Mutating a nanobody against a Pseudonocardia PASTA domain-containing protein

Target, a PASTA domain-containing protein from Pseudonocardia (possibly a single domain of it): MPRRRIALALLAVAGIAGCASSGPTWTMPDVVGQNLQAAQDAVQQPTGFEVRVTTRDLSGADRTQVEDVEWRVCTQTPEPGAEITRESMVDLGVVRQAEDC

Starting nanobody, numbered sequentially like the target: QVQLQESGGGLVQPGGSLRLSCAASGSISNINPMGWYRQTPGNQRELVATISSSGSTYYADSLKGRFTISRENAENTVYLQMNSLKPEDTAIYYCKYVQRLSVGINEDYWGQGTQVTVSS

Predicted structure:
């Protein structure tokens, strides 16, 4: 019987008076212009792949990005230099490499 | 389903070296990011090193120069070479595998951990 330990992910965030760290923070890199694979790595490697990254097809065709290197980042949220945490929503607007932003 | 097996931990004197291995098996379809973390009692897991799908490496600042992450020809096995070990490196070391299901969607898999103890 395999042992499965489900960690209870509950932490009350009330009363942050600077006595307790709110967790690690990182700096959002500038990834506009990079292919999607490189952009995801730039965001995620320093965080240990703990910050979630989402993507959006800017053409409006809602195409699935199967091969990351065939897509290019046109927009990013948050902006370069912004502080991000494990709770941040990093969103990358993408097009295919040959398409205009 | 991905399963990870760490090995190579043990007892070592300060200044010694260890090489940890993590073998991934199961539903492995692509080259995915992997990494090493460590945890001491009463603390959260902390990042040690990562290696991306493309082979790019990242190291926690405090470990720079002493530890090296690598991935060999098998692509499903990563190593952590730990040199110049100090008592503060004593911890359980965990391997992590990040399976990309699609762009922007990942699933994390963790090993069971291997104990590293640095003591005279």
């Amino acid at each position: 019987m395999p042992r499965r330990r489900i960690a209870l992910a509950l932490l009350a965030v009330a009363g942050i008076a600077g006595c307790a760290s709110s967790g690690p923070t990182w700096t959002m890199p500038d990834v506009v212009g990079q292919n999607l694979q490189a952009a995801q790595d730039a965001v995620q490697q320093p965080t240990g792949f703990e910050v979630r990254v989402t993507t959006r097809d800017l053409s409006g065709a809602d195409r699935t990005q199967v091969e990351d290197v065939e897509w290019r980042v046109c927009t990013q949220t948050p902006e370069p230099g912004a502080e991000i945490t494990r709770e941040s929503m990093v969103d990358l607007g993408v097009v295919r490499q040959a398409e205009d932003c | 389903q991905v399963q990870l097996q760490e090995s190579g931990g043990g007892l070592v004197q300060p200044g010694g070296s260890l090489r940890l291995s993590c073998a991934a098996s199961g539903s492995i379809s692509n080259i995915n990011p992997m990494g090493w973390y460590r945890q001491t009692p009463g603390n959260q897991r902390e990042l040690v090193a990562t290696i991306s799908s493309s082979g790019s490496t990242y190291y926690a600042d405090s470990l720079k120069g002493r530890f090296t992450i690598s991935r060999e020809n098998a692509e499903n096995t990563v190593y952590l070479q730990m040199n110049s070990l100090k008592p503060e490196d004593t911890a359980i070391y965990y391997c992590k595998y990040v399976q990309r299901l699609s762009v922007g969607i990942n699933e994390d898999y963790w090993g069971q951990g291997t104990q590293v103890t640095v003591s005279s």

Every structure and every effect on binding here is a computed prediction, not a measurement.

Trial 1. Predicted annotation for S52L with R100K: affinity-neutral. In the binder's CDR2, S52 rests against target Q45, and the larger leucine also reaches target D41 and F49. In CDR3, R100 hydrogen-bonds to target Q40, whereas lysine forms a salt bridge with D41. The new contacts bring no net gain, although opposing effects could be cancelling. The starting design stays as the baseline.

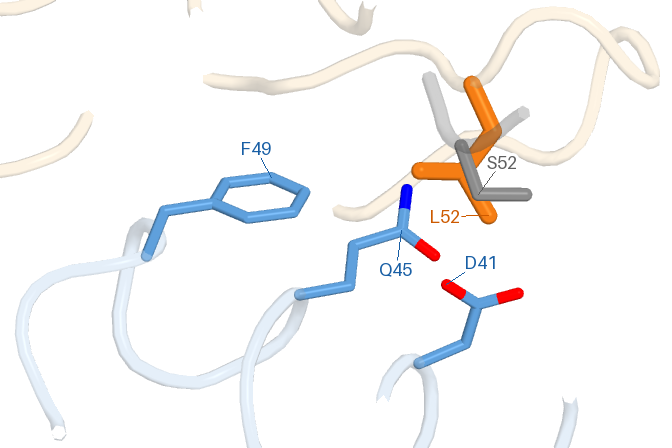
S52L beside target D41, Q45 and F49, with the old side chain gray, the new one orange and target residues blue. Each close-up shows one of several predicted models, with close polar atoms joined by dashes; some don't hold up in repeat predictions, and the text doesn't count them.

Trial 2. P33R is predicted to impair binding severely. The binder's P33, in CDR1, lies against the ring of target F49, and with arginine the model finds no reliable binding arrangement. A long, charged side chain seems a poor substitute for a compact, nonpolar one here. The baseline stands.

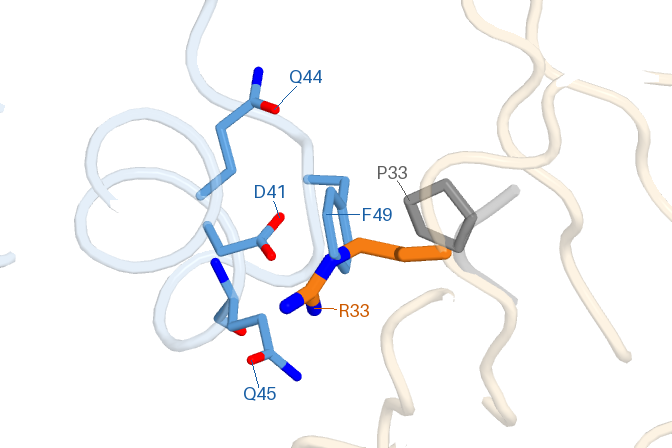
P33R laid onto the earlier pose, near target D41, Q44, Q45 and F49.

Trial 3. S52R with K96G — predicted call: worse. The mutations put a bulky cation where serine meets target Q45, and remove the CDR3 lysine that hydrogen-bonds to the backbone of target G48. The variant cannot be placed with confidence, so crowding and the lost bond both remain possible causes. Neither mutation is kept.

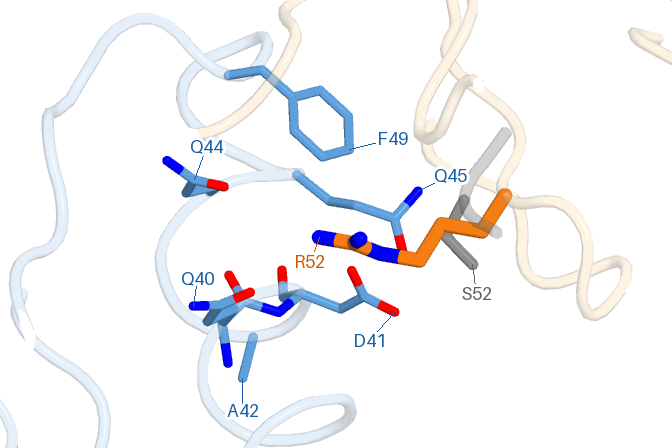
S52R laid onto the earlier pose, near target residues including D41, Q45 and F49.

Trial 4. Put simply, P33A with Y58G is expected to make this binder stick to the target less tightly. The binder's P33 contacts target F49, while Y58 in CDR2 lies across target Q45 and P46. Both mutations remove packing surface, glycine giving up an entire aromatic side chain. The resulting pose is uncertain, the blame cannot be divided, and the pair is dropped.

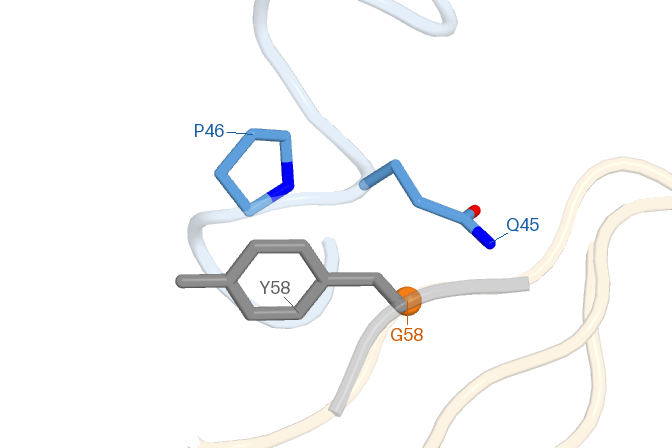
Y58G beside target Q45 and P46.

Trial 5. Assessed S52F with V103L; the binder is predicted to underperform the baseline by a wide margin. Its S52 sits against target Q45, while V103 in CDR3 only grazes target Q40, T55, Q65 and D68. No dependable pose emerges. A rigid ring may not fit where flexible leucine did in trial 1, though V103L could also contribute. The baseline is unchanged.

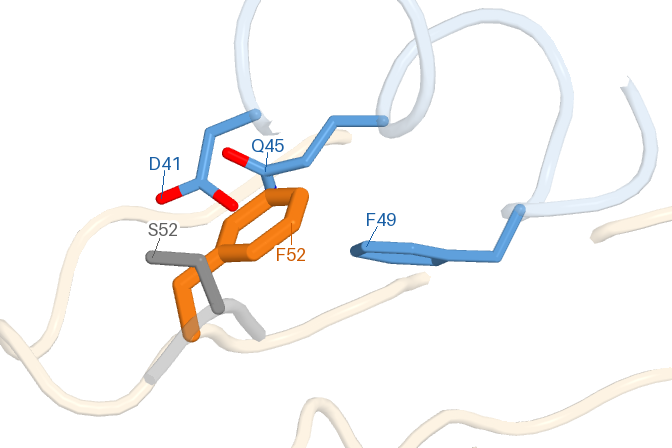
S52F laid onto the earlier pose, near target D41, Q45 and F49.

Trial 6. Predicted annotation for I51L with N106I: affinity-neutral. Binder position 51, in CDR2, skims target Q45 with either side chain. In CDR3, position 106 trades a faint contact with target Q44 for equally faint ones with target F49 and R52. Both seem too peripheral for these changes to matter, and neither is adopted.

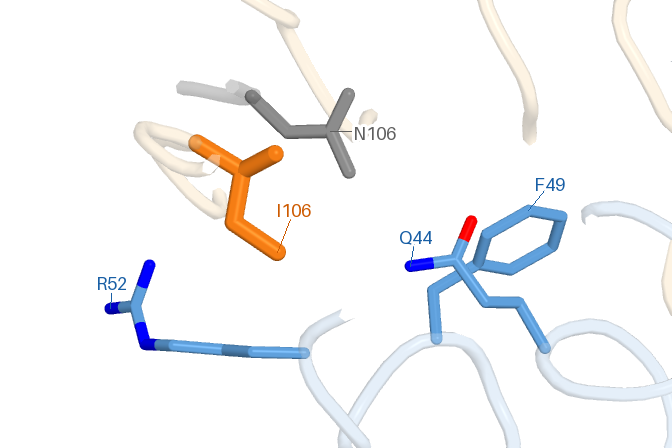
N106I near target Q44, F49 and R52.

Trial 7. S53N is predicted to improve binding. The binder's S53, in CDR2, brushes target Q37, while the asparagine holds no consistent target contact, so direct contacts do not explain the gain. The binder does shift on the target, and the benefit may come from that repositioning. S53N enters the baseline.

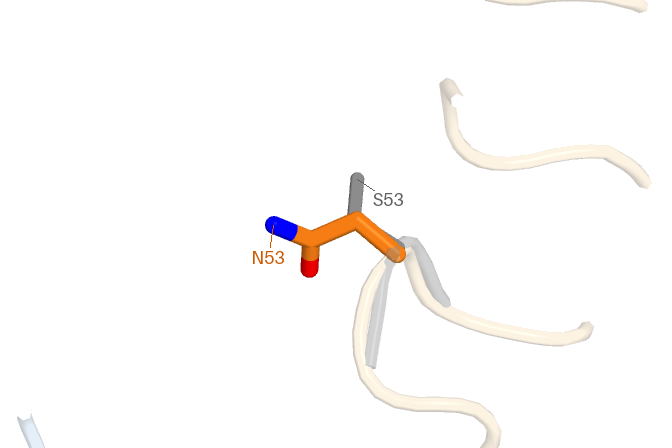
S53N with the old binder laid onto the new pose, and no target residue close enough to draw.

Trial 8. S56G with G104F — predicted call: no difference. In the current pose, S56 in the binder's CDR2 hydrogen-bonds to target D41 and, through its backbone, to Q45. Glycine loses the first bond but keeps the second, which needs no side chain. In CDR3, phenylalanine at 104 meets target R52 as lightly as glycine does. The bond to D41 appears dispensable here, and the baseline stays.

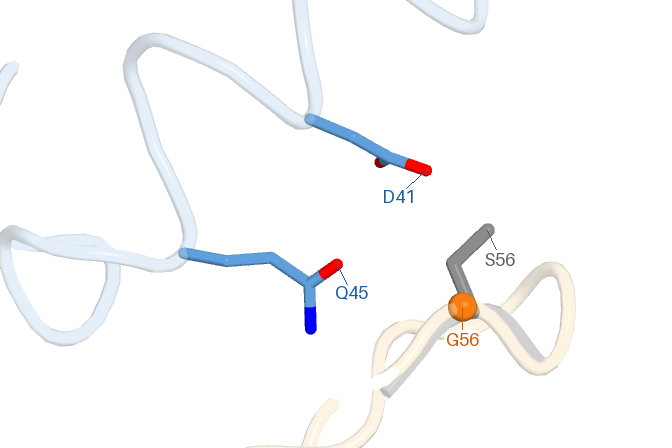
S56G beside target D41 and Q45.

Trial 9. Put simply, V103Q with G104S is predicted to make this binder stick to the target more tightly. Both CDR3 positions previously just brush target R52. Glutamine now hydrogen-bonds to target T55, and serine lies lightly along target R52, V53 and T54. Polar side chains plausibly suit this threonine-bearing strand, but the two mutations are not tested separately. Both join the baseline.

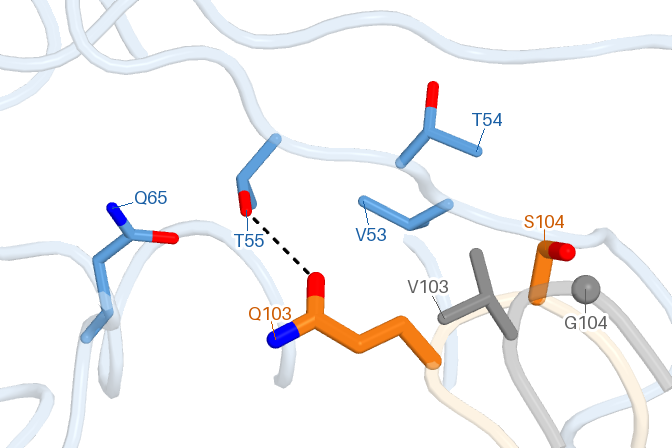
V103Q and G104S near target V53, T54, T55 and Q65, with the old binder laid onto the new pose.

Trial 10. Assessed P33A; the binder is predicted to underperform the baseline. Alanine still contacts target F49, but the pose moves. The binder's N32 gains packing with F49, framework Y37 gains a hydrogen bond to the backbone of target G48, and R100 gains a salt bridge with target D68. Meanwhile T50 in CDR2 loses both its backbone bond to target Q45 and its packing with F49. Those losses may outweigh the gains. The baseline keeps proline.

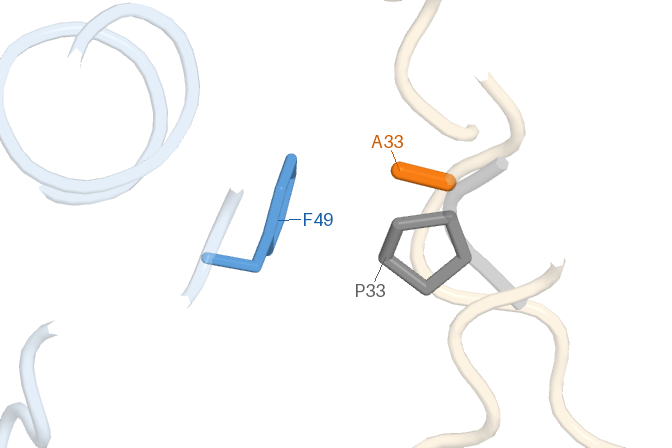
P33A beside target F49.

Trial 11. Predicted annotation for N32R with P33A: strongly affinity-enhancing. In CDR1, N32 has no stable target contact, whereas arginine forms a salt bridge with target D41, hydrogen-bonds to Q44 and lies against F49. Its charged tip suits the polar helix, and its long stem suits the ring. A33 keeps the F49 contact. Elsewhere, binder Y37 bonds to the target G48 backbone, R100 pairs with target D68 and S104 bonds to target R52, while Q103 loses its bond to target T55.

Because P33A alone does worse on the same baseline, N32R makes the difference. Whether arginine needs the neighboring alanine is untested. Both mutations are carried forward.

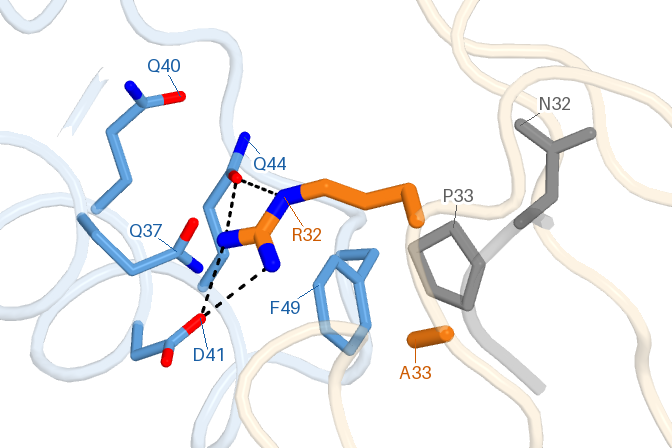
N32R and P33A near target Q37, Q40, D41, Q44 and F49.

Trial 12. A33F with I51N is expected to impair binding. Phenylalanine contacts target G48 as well as F49, and binder position 51 remains marginal to target Q45. However, the binder's R32 gives up target D41 and Q44 for a salt bridge with D68, and T50 comes off F49. New hydrogen bonds from R100 to the target Q65 backbone and from Q103 to target T55 apparently do not compensate. The ring may displace the neighboring arginine, though I51N cannot be excluded. Neither is kept.

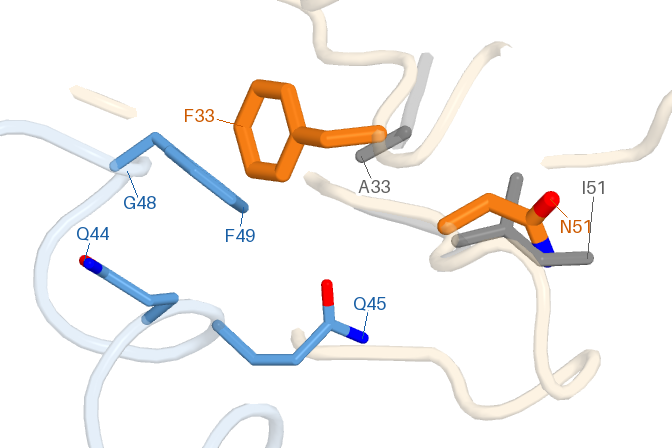
A33F and I51N near target Q44, Q45, G48 and F49.

Trial 13. S52K — predicted call: much worse. By now the binder's S52 hydrogen-bonds to target D41 as well as resting on Q45. Lysine might seem a natural partner for aspartate, yet it yields no credible pose. A long cation probably fits poorly here, and may compete with binder R32 for D41. Serine stays.

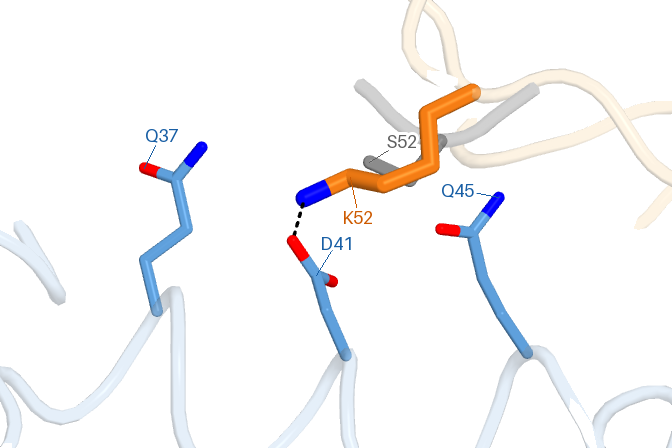
S52K near target Q37, D41 and Q45.

Trial 14. Put simply, R32L with S104V is expected to make this binder stick to the target far less tightly. Leucine cannot reproduce the arginine's salt bridge with target D41 or its hydrogen bond to Q44. Valine lacks the hydroxyl of S104, a residue that bonds to target R52 through both side chain and backbone and rests on target T54. The binder's placement becomes uncertain. The result fits an important role for R32 without isolating it, and the baseline holds.

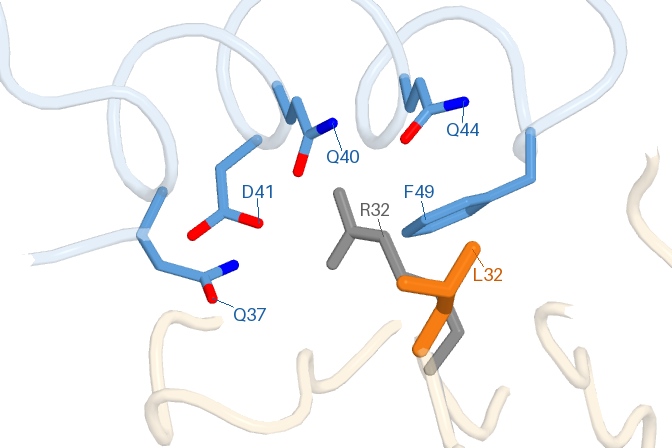
R32L near target Q37, Q40, D41, Q44 and F49.

Trial 15. Assessed N53I with V98Y; the binder is predicted to fall far below the baseline. Its N53 now hydrogen-bonds to target Q37, which isoleucine only grazes. In CDR3, tyrosine at 98 contacts target F49 as valine does. Binder S52 loses its packing with target Q45, Q103 its packing with target T55, and S104 a bond to target R52. These scattered losses suggest that the larger ring, the missing amide or both unsettle the interface. The pair is discarded.

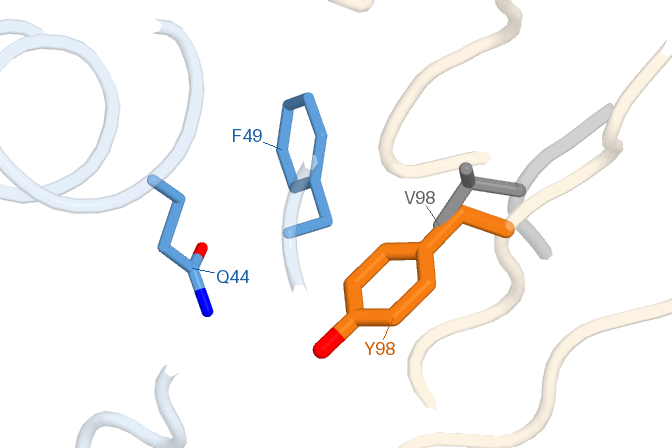
V98Y beside target Q44 and F49.

Trial 16. Predicted annotation for S52R with S104A: strongly affinity-reducing. Arginine replaces the small binder residue that meets target D41 and Q45, and alanine removes the hydroxyl that bonds to target R52. No convincing pose results. Given trial 13, the long cation at 52 could be enough, so the cost of S104A remains unknown. The baseline is retained.

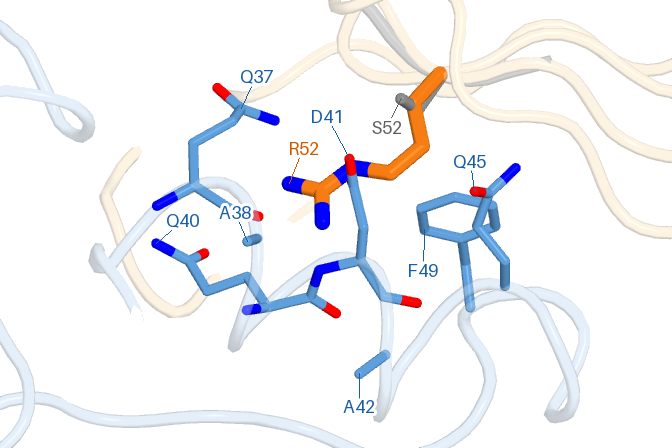
S52R laid onto the earlier pose, near target residues including Q37, D41, Q45 and F49.

Trial 17. T57L is predicted to make no difference to binding. This position in the binder's CDR2 hardly reaches target Q45 with either side chain. Binder S104 loses a hydrogen bond to target R52 at no evident cost, which suggests that this bond alone is not decisive. T57L is not adopted.

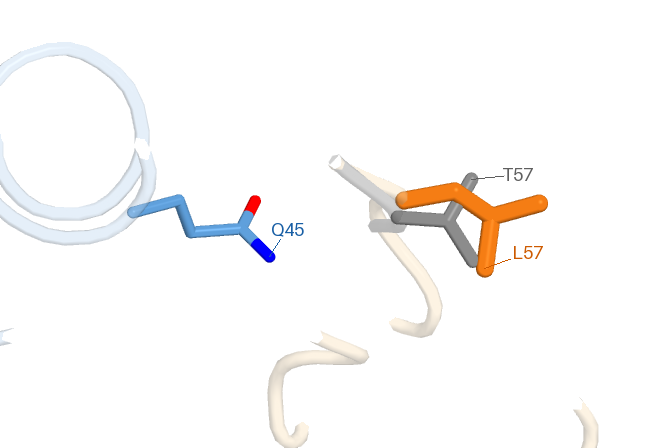
T57L near target Q45.

The best design overall comes from trial 11 and carries N32R, P33A, S53N, V103Q and G104S. It is predicted to bind far better than the start, with a confidently modelled interface.

Final sequence: QVQLQESGGGLVQPGGSLRLSCAASGSISNIRAMGWYRQTPGNQRELVATISNSGSTYYADSLKGRFTISRENAENTVYLQMNSLKPEDTAIYYCKYVQRLSQSINEDYWGQGTQVTVSS

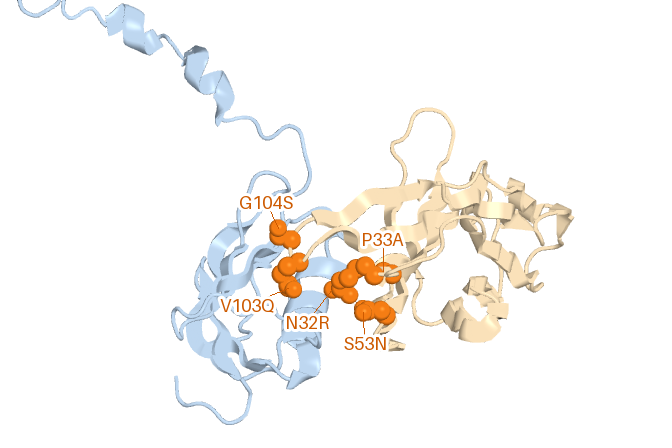
The final complex, with the target pale blue, the binder pale orange and side chains that differ from the start as orange spheres.

The predictions favor a binder that surrounds target F49 with compact side chains and meets the adjacent helix with polar ones. The clearest preference is arginine at binder position 32, reaching target D41, Q44 and F49 together. Binder A33, T50 and V98 complete the packing around F49, although alanine at 33 is favored only in company with R32.

Along the helix, the favored binder residues are small or polar: S52 and S54 bond to target D41, N53 to Q37, and T50 and S56 to Q45. Binder Y58 covers target Q45 and P46, while Y37 and K96 hold the G48 backbone. In CDR3, R100 engages target Q40 and D68, and the polar pair Q103 and S104 meets target R52, T54 and T55. Several of these roles rest on modelled contacts rather than isolated mutations.

The predictions disfavor lysine at binder position 52 and arginine at 33. With less certainty, since the mutations come in pairs, they also disfavor arginine at 52, added aromatic rings at 33, 52 or 98, hydrophobic replacements for R32, N53 or S104, and glycine in place of Y58 or K96. Hydrophobic swaps at the peripheral positions 51, 57 and 106 offer no predicted gain.